# Tuning a nanobody against nucleoid-associated protein AEYBE204_06485

The target is nucleoid-associated protein AEYBE204_06485, from Pseudomonadota.

Target sequence: MDLNALMKQAQAVQQKFAEAQEKMNEVTVTGEAGAGLVSVELKGAGVLVKMHIDPSLLTPDEGEVLIDLIVAAHADARKKLDEASSKLMKEAAGPLGNMPNLPKLF

Starting nanobody, numbered sequentially: EVQLVESGGRLVRTGGSLRLSCAASGSTSSIYTMGWFRQAPGKEREVVALIIIDTGRTWHADFVKGRFTISRDNAKNTVYLQMNSLKPEDTAVYYCAAEDLEDVKTYWGQGTQVTVSS

Computed backbone of the complex, before any changes:
């Protein structure tokens, strides 16, 4: 067994994970709820960068529906970020990407 | 997976009333929002009304201005659209949709035709 080859292999995998983490910081996703009446844009680890609210929700009678839809749009965006993180981590791991113990980027 | 089945679409006279039903089945526990959309020939699909399944809170598009009312049954598996004071411009295929945050973002029914004659 060649310990030098094993060490080089481990270092290559670590390099790929570091690259995946950098890529993840630039990922932006949009979550939507209520047929797009509310949308939320999250970036990287989950920073909220933008939100759209349909003007029909900006009346006194619609405030509770608005809150419900904001929560749902955020949940949708959060799920999309988690999927993007899993995809990048899987790509970085190469042949090991199907392993169940793969660390998540966030 | 969720299946949506609409029913109740038919020909009615101007000024008439009609109630549409949409039954949801399958893995429905994570459905958050259900709603009605419509698509007239040559037009884009547009949202008509929405209901938050757990709370029963509703939203209606301005163009149905108190004429249509979305509601749900006690089991939260069926939604209705009560359509009153129907006009010829309400003629469209009406679709039921459900938003599911666990599996798939939006499920669609097959549509039900509503035709309003003068």
């Amino acid at each position: 067994m060649d310990l030098n080859a094993l060490m080089k292999q481990a270092q290559a995998v670590q390099q790929k994970f570091a690259e995946a983490q950098e890529k993840m910081n630039e990922v932006t996703v949009t979550g939507e709820a209520g047929a797009g009446l509310v949308s939320v844009e999250l970036k990287g680890a989950g920073v909220l960068v933008k939100m759209h609210i349909d003007p029909s929700l900006l009346t006194p009678d619609e405030g509770e529906v608005l809150i419900d839809l904001i929560v749902a749009a955020h949940a949708d965006a959060r799920k999309k970020l988690d999927e993007a993180s899993s995809k990048l981590m899987k790509e970085a791991a190469g042949p090991l990407g199907n392993m169940p113990n793969l660390p998540k980027l966030f | 997976e969720v299946q949506l089945v609409e029913s109740g679409g038919r020909l009615v006279r101007t000024g008439g009333s009609l109630r549409l039903s949409c039954a949801a089945s399958g893995s429905t526990s994570s459905i958050y929002t259900m709603g009605w959309f419509r698509q007239a020939p040559g037009k884009e699909r547009e949202v008509v009304a929405l209901i938050i399944i757990d709370t029963g809170r509703t939203w209606h598009a301005d163009f149905v201005k108190g004429r249509f009312t979305i509601s749900r049954d006690n089991a939260k598996n069926t939604v209705y659209l009560q359509m009153n004071s129907l006009k010829p411009e309400d003629t469209a295929v009406y679709y039921c949709a459900a938003e599911d945050l666990e599996d798939v973002k939006t499920y669609w029914g097959q549509g039900t035709q509503v035709t309003v004659s003068s």

Every structure here, and every gain, loss or tie, is computed rather than measured.

## CDR1 and CDR3 along the target's helix

Problem 1. Would Asp103 to Tyr strengthen the binder's predicted grip on the target?

Solution. No, predicted binding stays roughly where it was. Either side chain at this CDR3 position only grazes the target's Lys79. The starting design remains the parent sequence, the best so far, on which the next round builds.

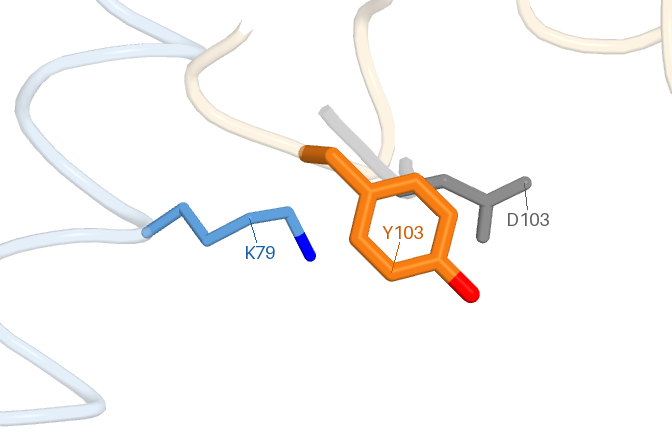
Asp103 to Tyr beside the target's Lys79, with the old side chain gray, the new one orange and the target blue. These views use one predicted model apiece and draw its polar contacts as dashes; the text follows the consensus of the predictions, so the two can differ.

Problem 2. How is predicted binding affected by Tyr32 to Phe with Thr33 to Met?

Solution. Negatively, so both are dropped. In the parent's CDR1, Tyr32 lies against the target's Asp68 and Ala72 and hydrogen-bonds to the Asp68 backbone, while Thr33 brushes the target's Leu69. The variant cannot be placed reliably, and neither substitution can be singled out.

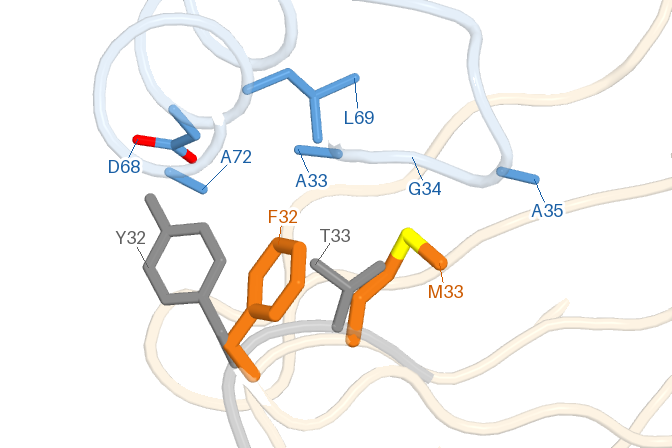
Tyr32 to Phe and Thr33 to Met, near the target's Asp68, Leu69 and Ala72.

Problem 3. Does Thr33 to Val with Asp103 to Tyr make a better predicted binder?

Solution. Yes, and both enter the parent sequence. Val33 keeps a light touch on the target's Leu69 and adds one on Gly34, while Tyr103 grazes the target's Lys79. Since Tyr103 alone is neutral, the more hydrophobic valine is the likelier contributor.

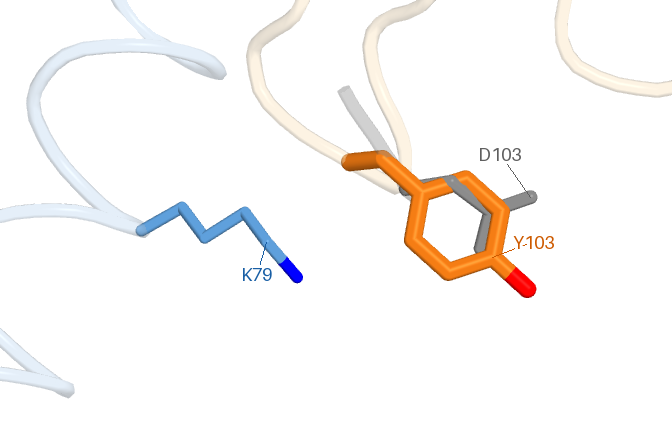
Asp103 to Tyr, with the target's Lys79.

Problem 4. Would Glu102 to Arg tighten the modelled grip?

Solution. No, it weakens the modelled grip, and Glu102 stays. This CDR3 position keeps its backbone hydrogen bond to the target's Lys79, and the binder's Leu101 adds another. The cost plausibly comes from putting a positive charge beside that lysine.

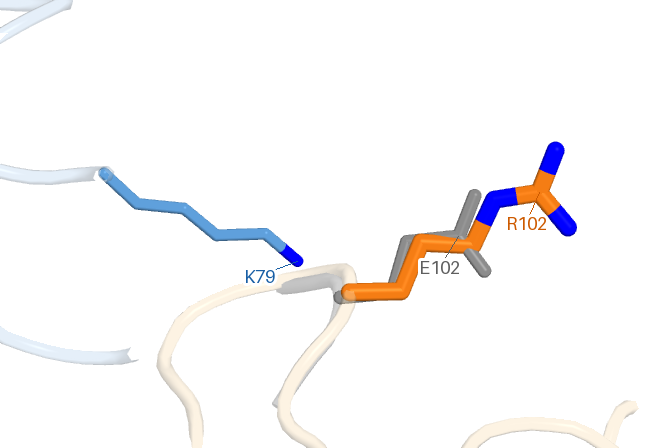
Glu102 to Arg beside the target's Lys79.

Problem 5. How does computed binding respond to Val104 to Thr?

Solution. Positively, and Thr104 is carried forward. Valine at this CDR3 position rests on the target's Lys79 and Lys80, and threonine adds Asp76. A similarly sized side chain with a hydroxyl probably suits these charged neighbors better. The binder's Arg57 also gains contact with the target's Val65.

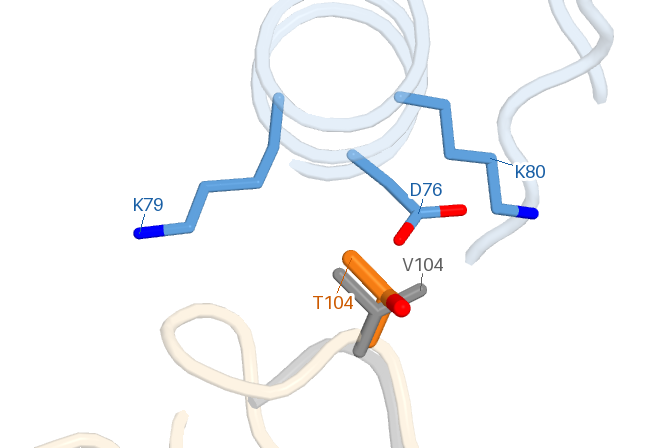
Val104 to Thr among the target's Asp76, Lys79 and Lys80.

## Around the target's Gly34 loop and Asp68

Problem 6. Does Leu50 to Asn with Ile52 to Asn make a better predicted binder?

Solution. No, a far worse one, and the parent sequence stands. In CDR2, Leu50 covers the target's Gly34 and Leu37, and Ile52 meets its Asp68 and Leu69. The variant has no dependable pose, perhaps because polar amides suit this largely nonpolar surface poorly.

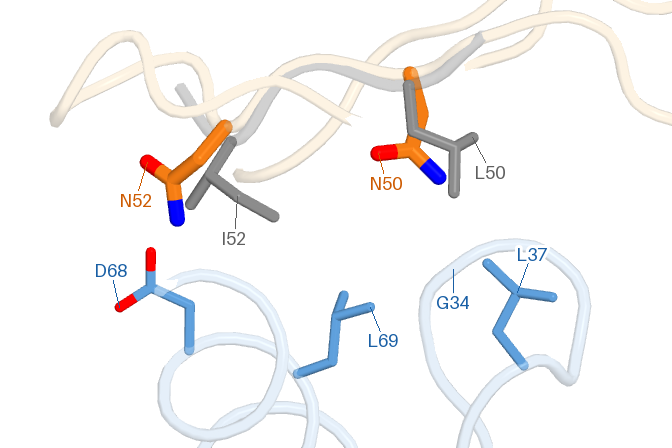
Leu50 to Asn and Ile52 to Asn, overlaid on the earlier pose, with the target's Gly34, Leu37, Asp68 and Leu69.

Problem 7. Would Ser30 to Gly strengthen the predicted grip?

Solution. No, predicted binding is about level, so Ser30 stays. Neither residue at this CDR1 position touches the target consistently. The binder's Glu102 loses a salt bridge to the target's Lys79, at no evident cost.

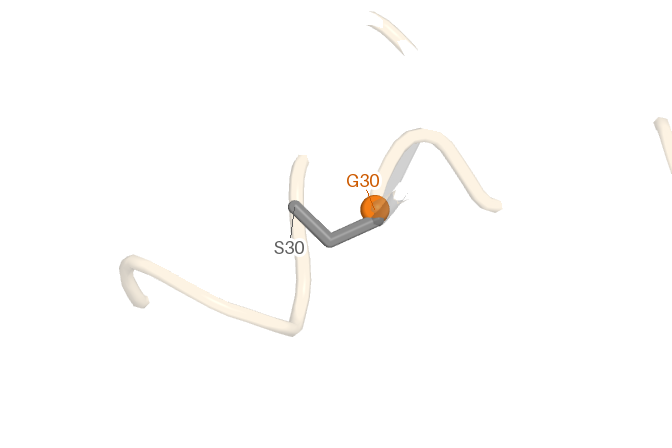
Ser30 to Gly, with no target residue near enough to draw.

Problem 8. How is modelled binding affected by Tyr32 to His with Arg57 to Ala?

Solution. Very negatively, and neither is kept. In the parent, Tyr32 touches the target's Ala72, while Arg57 in CDR2 lies across the target's Glu64 and Val65 and forms salt bridges with Glu64 and Asp68. Alanine cannot make those bridges, which may explain the variant's uncertain placement, though His32 could contribute.

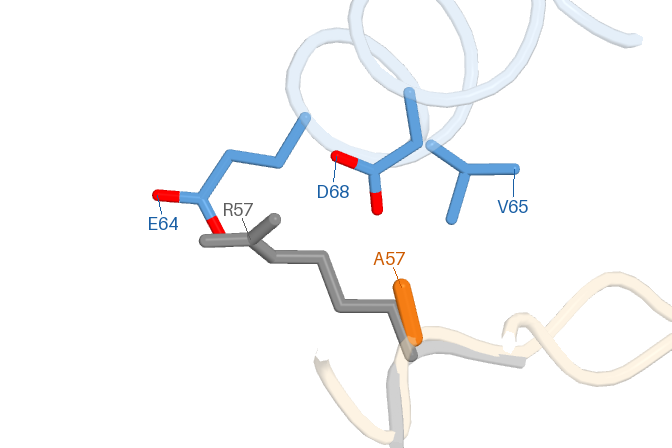
Arg57 to Ala, overlaid on the earlier pose, with the target's Glu64, Val65 and Asp68.

Problem 9. Does Glu99 to Met make a better binder in the predictions?

Solution. No, a much worse one, so Glu99 remains. This CDR3 glutamate sits against the target's Ala33 and Gly34 and hydrogen-bonds to the backbone of Gly34 and Ala35. Methionine yields no trustworthy pose, suggesting that the loop needs a good hydrogen-bond acceptor.

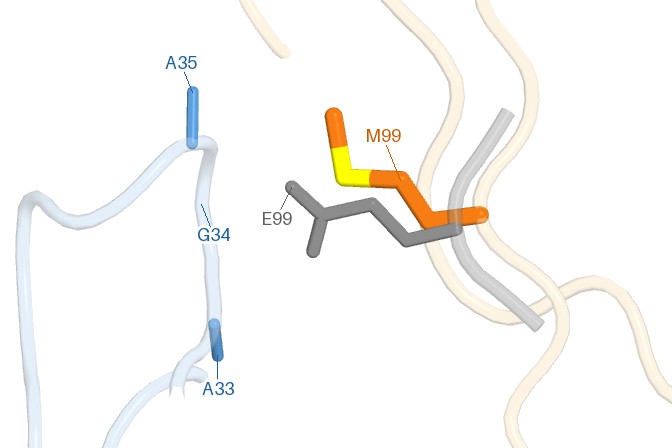
Glu99 to Met by the target's Ala33, Gly34 and Ala35.

## The surface around the target's Lys79

Problem 10. Would Glu102 to Ala with Thr104 to Val strengthen the computed grip?

Solution. No, the computed grip weakens, and both are discarded. Ala102 keeps the backbone hydrogen bond to the target's Lys79 but loses the salt bridge. Val104 loses the target's Asp76, and Arg57 slips off its Val65. Either substitution could be responsible.

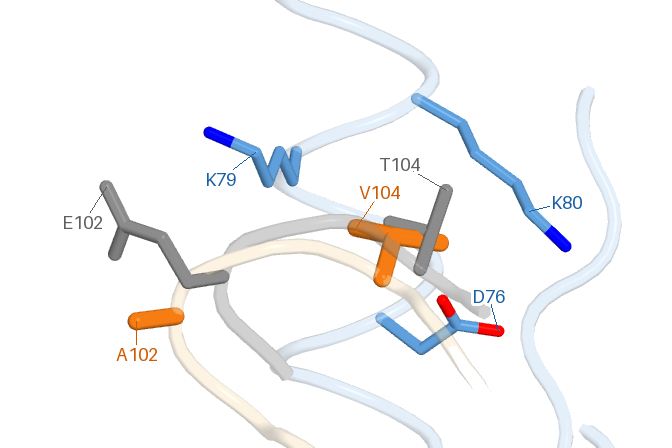
Thr104 to Val and Glu102 to Ala, with the target's Asp76, Lys79 and Lys80.

Problem 11. How is predicted binding affected by Thr55 to His with Thr104 to Tyr?

Solution. Negatively, leaving the parent sequence unchanged. Thr55 in CDR2 hydrogen-bonds to the target's Asp68, which histidine hardly reaches. Tyr104 trades the target's Lys80 for Ala75. This round cannot separate the two effects.

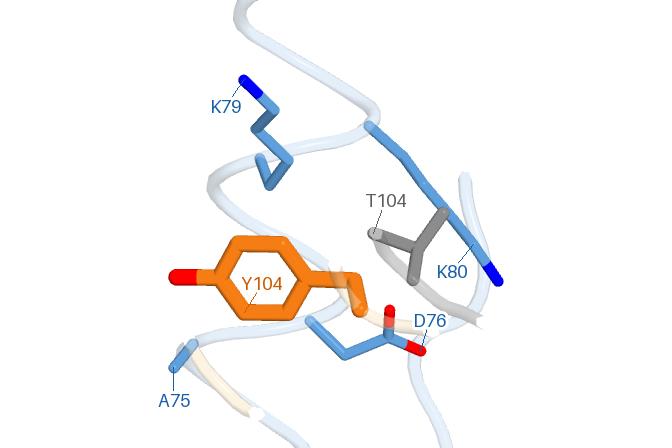
Thr104 to Tyr near the target's Ala75, Asp76, Lys79 and Lys80.

Problem 12. Does Thr104 to Tyr alone make a better predicted binder?

Solution. No, a worse one, so Thr104 stays. Of threonine's three target partners, tyrosine keeps only Asp76, and the binder's Glu102 loses its salt bridge. The ring is probably too bulky here.

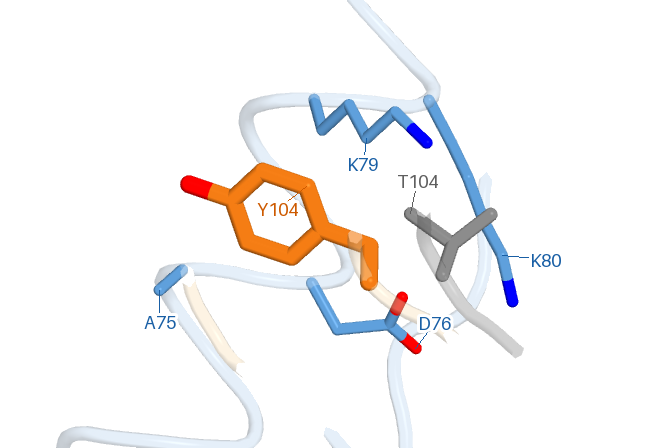
Thr104 to Tyr, with the target's Ala75, Asp76, Lys79 and Lys80.

## CDR2 and the target's acidic patch

Problem 13. Would Arg57 to Lys strengthen the modelled grip?

Solution. No, modelled binding falls sharply, and Arg57 is retained. Lysine holds the target's Glu64 but loses Asp68 and Val65. The binder's Val47, Leu50 and Ile52 also lose the target's Ala35, Leu37 and Leu69 respectively, although Trp59 gains the target's Glu62 and Val65. Charge alone seems insufficient, probably because arginine's broad guanidinium group is what spans both acids.

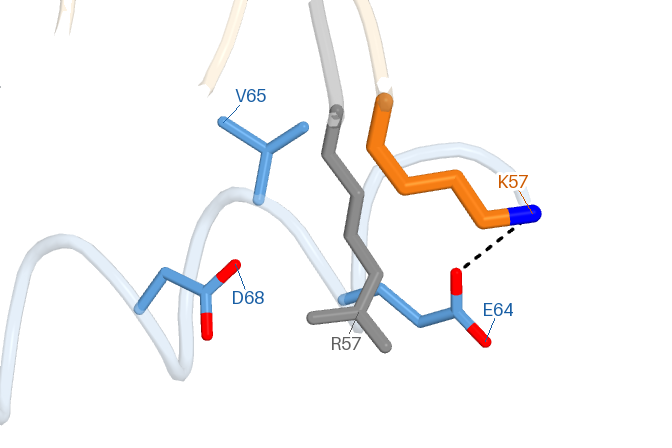
Arg57 to Lys facing the target's Glu64, Val65 and Asp68.

Problem 14. How does computed binding respond to Arg57 to Tyr with Leu101 to His?

Solution. Very negatively, and both are dropped. No reliable complex emerges. Tyrosine cannot replace arginine's salt bridges, and histidine may disturb the contact that Leu101 makes with the target's Ala72, so the cause may be shared.

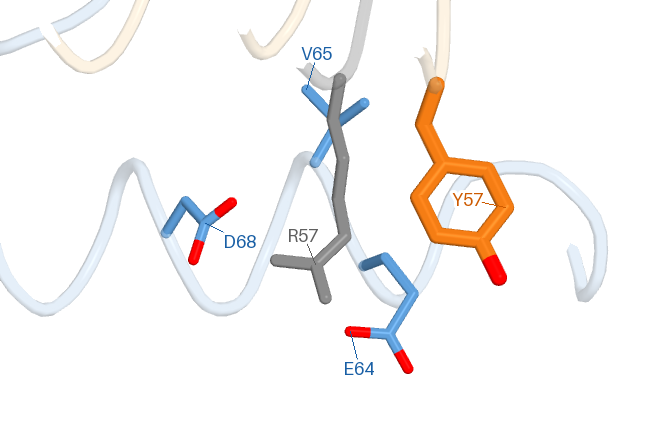
Arg57 to Tyr, with the target's Glu64, Val65 and Asp68.

Problem 15. Does Ile52 to Val with Tyr103 to Asp make a better predicted binder?

Solution. Yes, and both join the parent sequence. Val52 keeps the target's Asp68 but gives up Leu69, and the binder's Thr55 now presses against Asp68. Position 103 has no steady contact either way. The shorter valine may let CDR2 settle closer, though it is not tested alone.

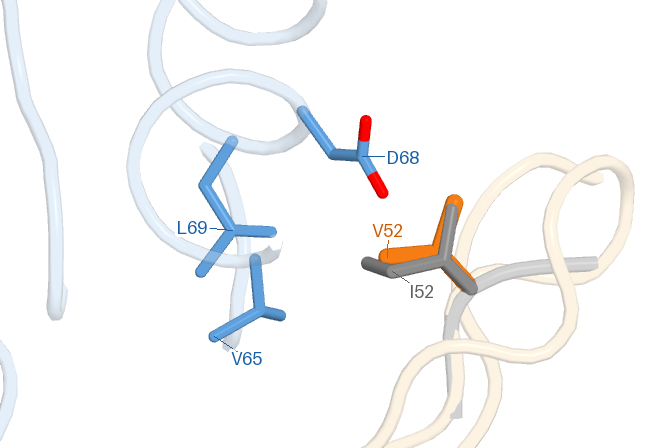
Ile52 to Val near the target's Val65, Asp68 and Leu69.

## Along the helix and back to the loop

Problem 16. Would Leu101 to Asp with Thr104 to Leu tighten the predicted grip?

Solution. No, the predicted grip weakens greatly, and neither is kept. Position 101 exchanges packing against the target's Ala75 for a backbone hydrogen bond to Lys79, while Leu104 keeps threonine's partners. The binder also loses the Thr55 packing and the Glu102 salt bridge. A new negative charge near the target's Asp76 may hurt, as may a greasy leucine among charged residues.

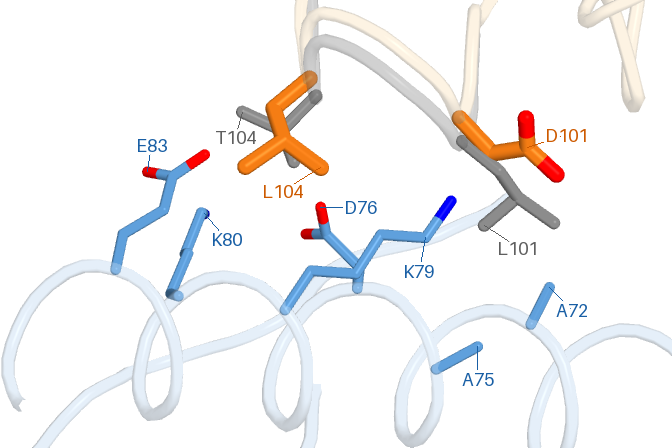
Thr104 to Leu and Leu101 to Asp, near the target's Ala75, Asp76, Lys79 and Lys80.

Problem 17. How is modelled binding affected by Tyr32 to Ser?

Solution. Positively, and Ser32 is carried forward. Tyrosine rests on the target's Ala72, which serine only skims, and the binder's Glu99 stops packing against the target's Gly34. These contacts do not explain the gain.

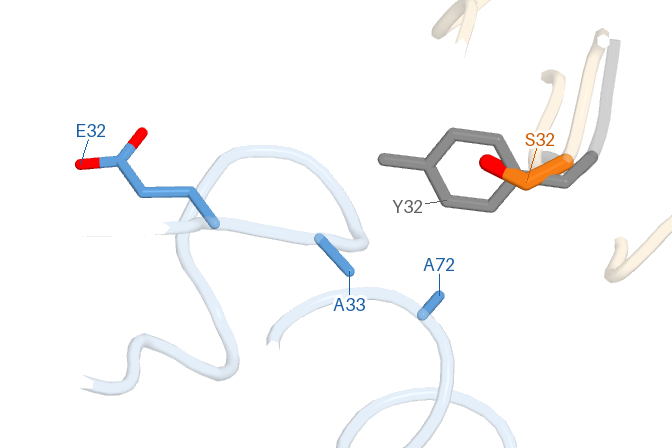
Tyr32 to Ser, with the target's Glu32, Ala33 and Ala72.

Problem 18. Does Leu50 to Glu with Glu102 to Met make a better predicted binder?

Solution. No, a worse one, so the parent sequence stands. Glu50 keeps the target's Gly34 but loses Leu37, and the binder's Val47 leaves the target's Ala35. Met102 replaces a salt bridge with faint contacts to the target's Lys79 and Glu83. Both losses plausibly matter.

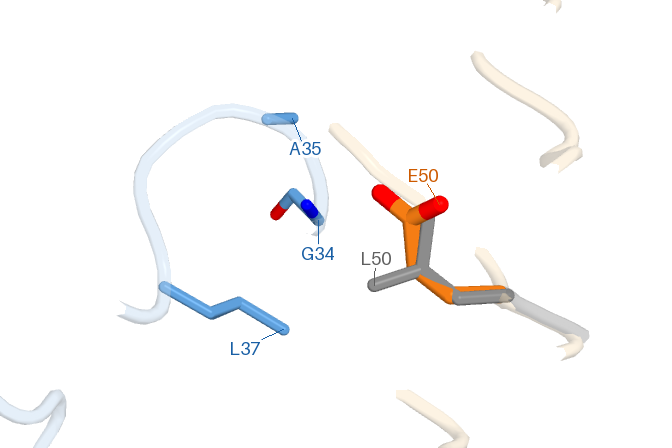
Leu50 to Glu by the target's Gly34, Ala35 and Leu37.

## The whole interface

The best design comes from round 17 and ranks far above the start in the predictions. It differs by Tyr32 to Ser, Thr33 to Val, Ile52 to Val and Val104 to Thr, and its interface is modelled with confidence.

Final sequence: EVQLVESGGRLVRTGGSLRLSCAASGSTSSISVMGWFRQAPGKEREVVALIVIDTGRTWHADFVKGRFTISRDNAKNTVYLQMNSLKPEDTAVYYCAAEDLEDTKTYWGQGTQVTVSS

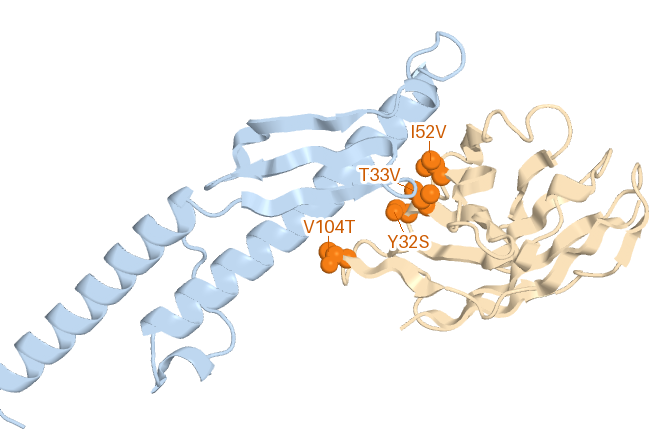
The final complex, with the target pale blue, the binder pale orange and side chains that differ from the start as orange spheres.

At the target's acidic patch, the predictions favor a binder with Arg57 bridging Glu64 and Asp68, supported by a hydrogen-bonding Thr55 and a compact, nonpolar Val52. At the target's Gly34 loop, they favor Glu99 bonding to the backbone and a hydrophobic Leu50 alongside. Other binder contacts are present but never varied: Phe37 and Val47 meet the target's Ala35, Trp59 its Leu37, Ser56 and Leu57, and Lys65 its Glu62.

Along the target's helix from Ala75 to Lys80, the preferred binder offers a nonpolar Leu101, an acidic Glu102 and a small, polar Thr104. Its CDR1 does best with Ser32 and Val33, while positions 30 and 103 appear tolerant. The predictions argue against replacing Arg57, even with lysine, removing the acceptor at 99, or placing a positive charge at 102 or a large ring at 104. Paired substitutions also suggest avoiding polar or charged side chains at 50, 52 and 101.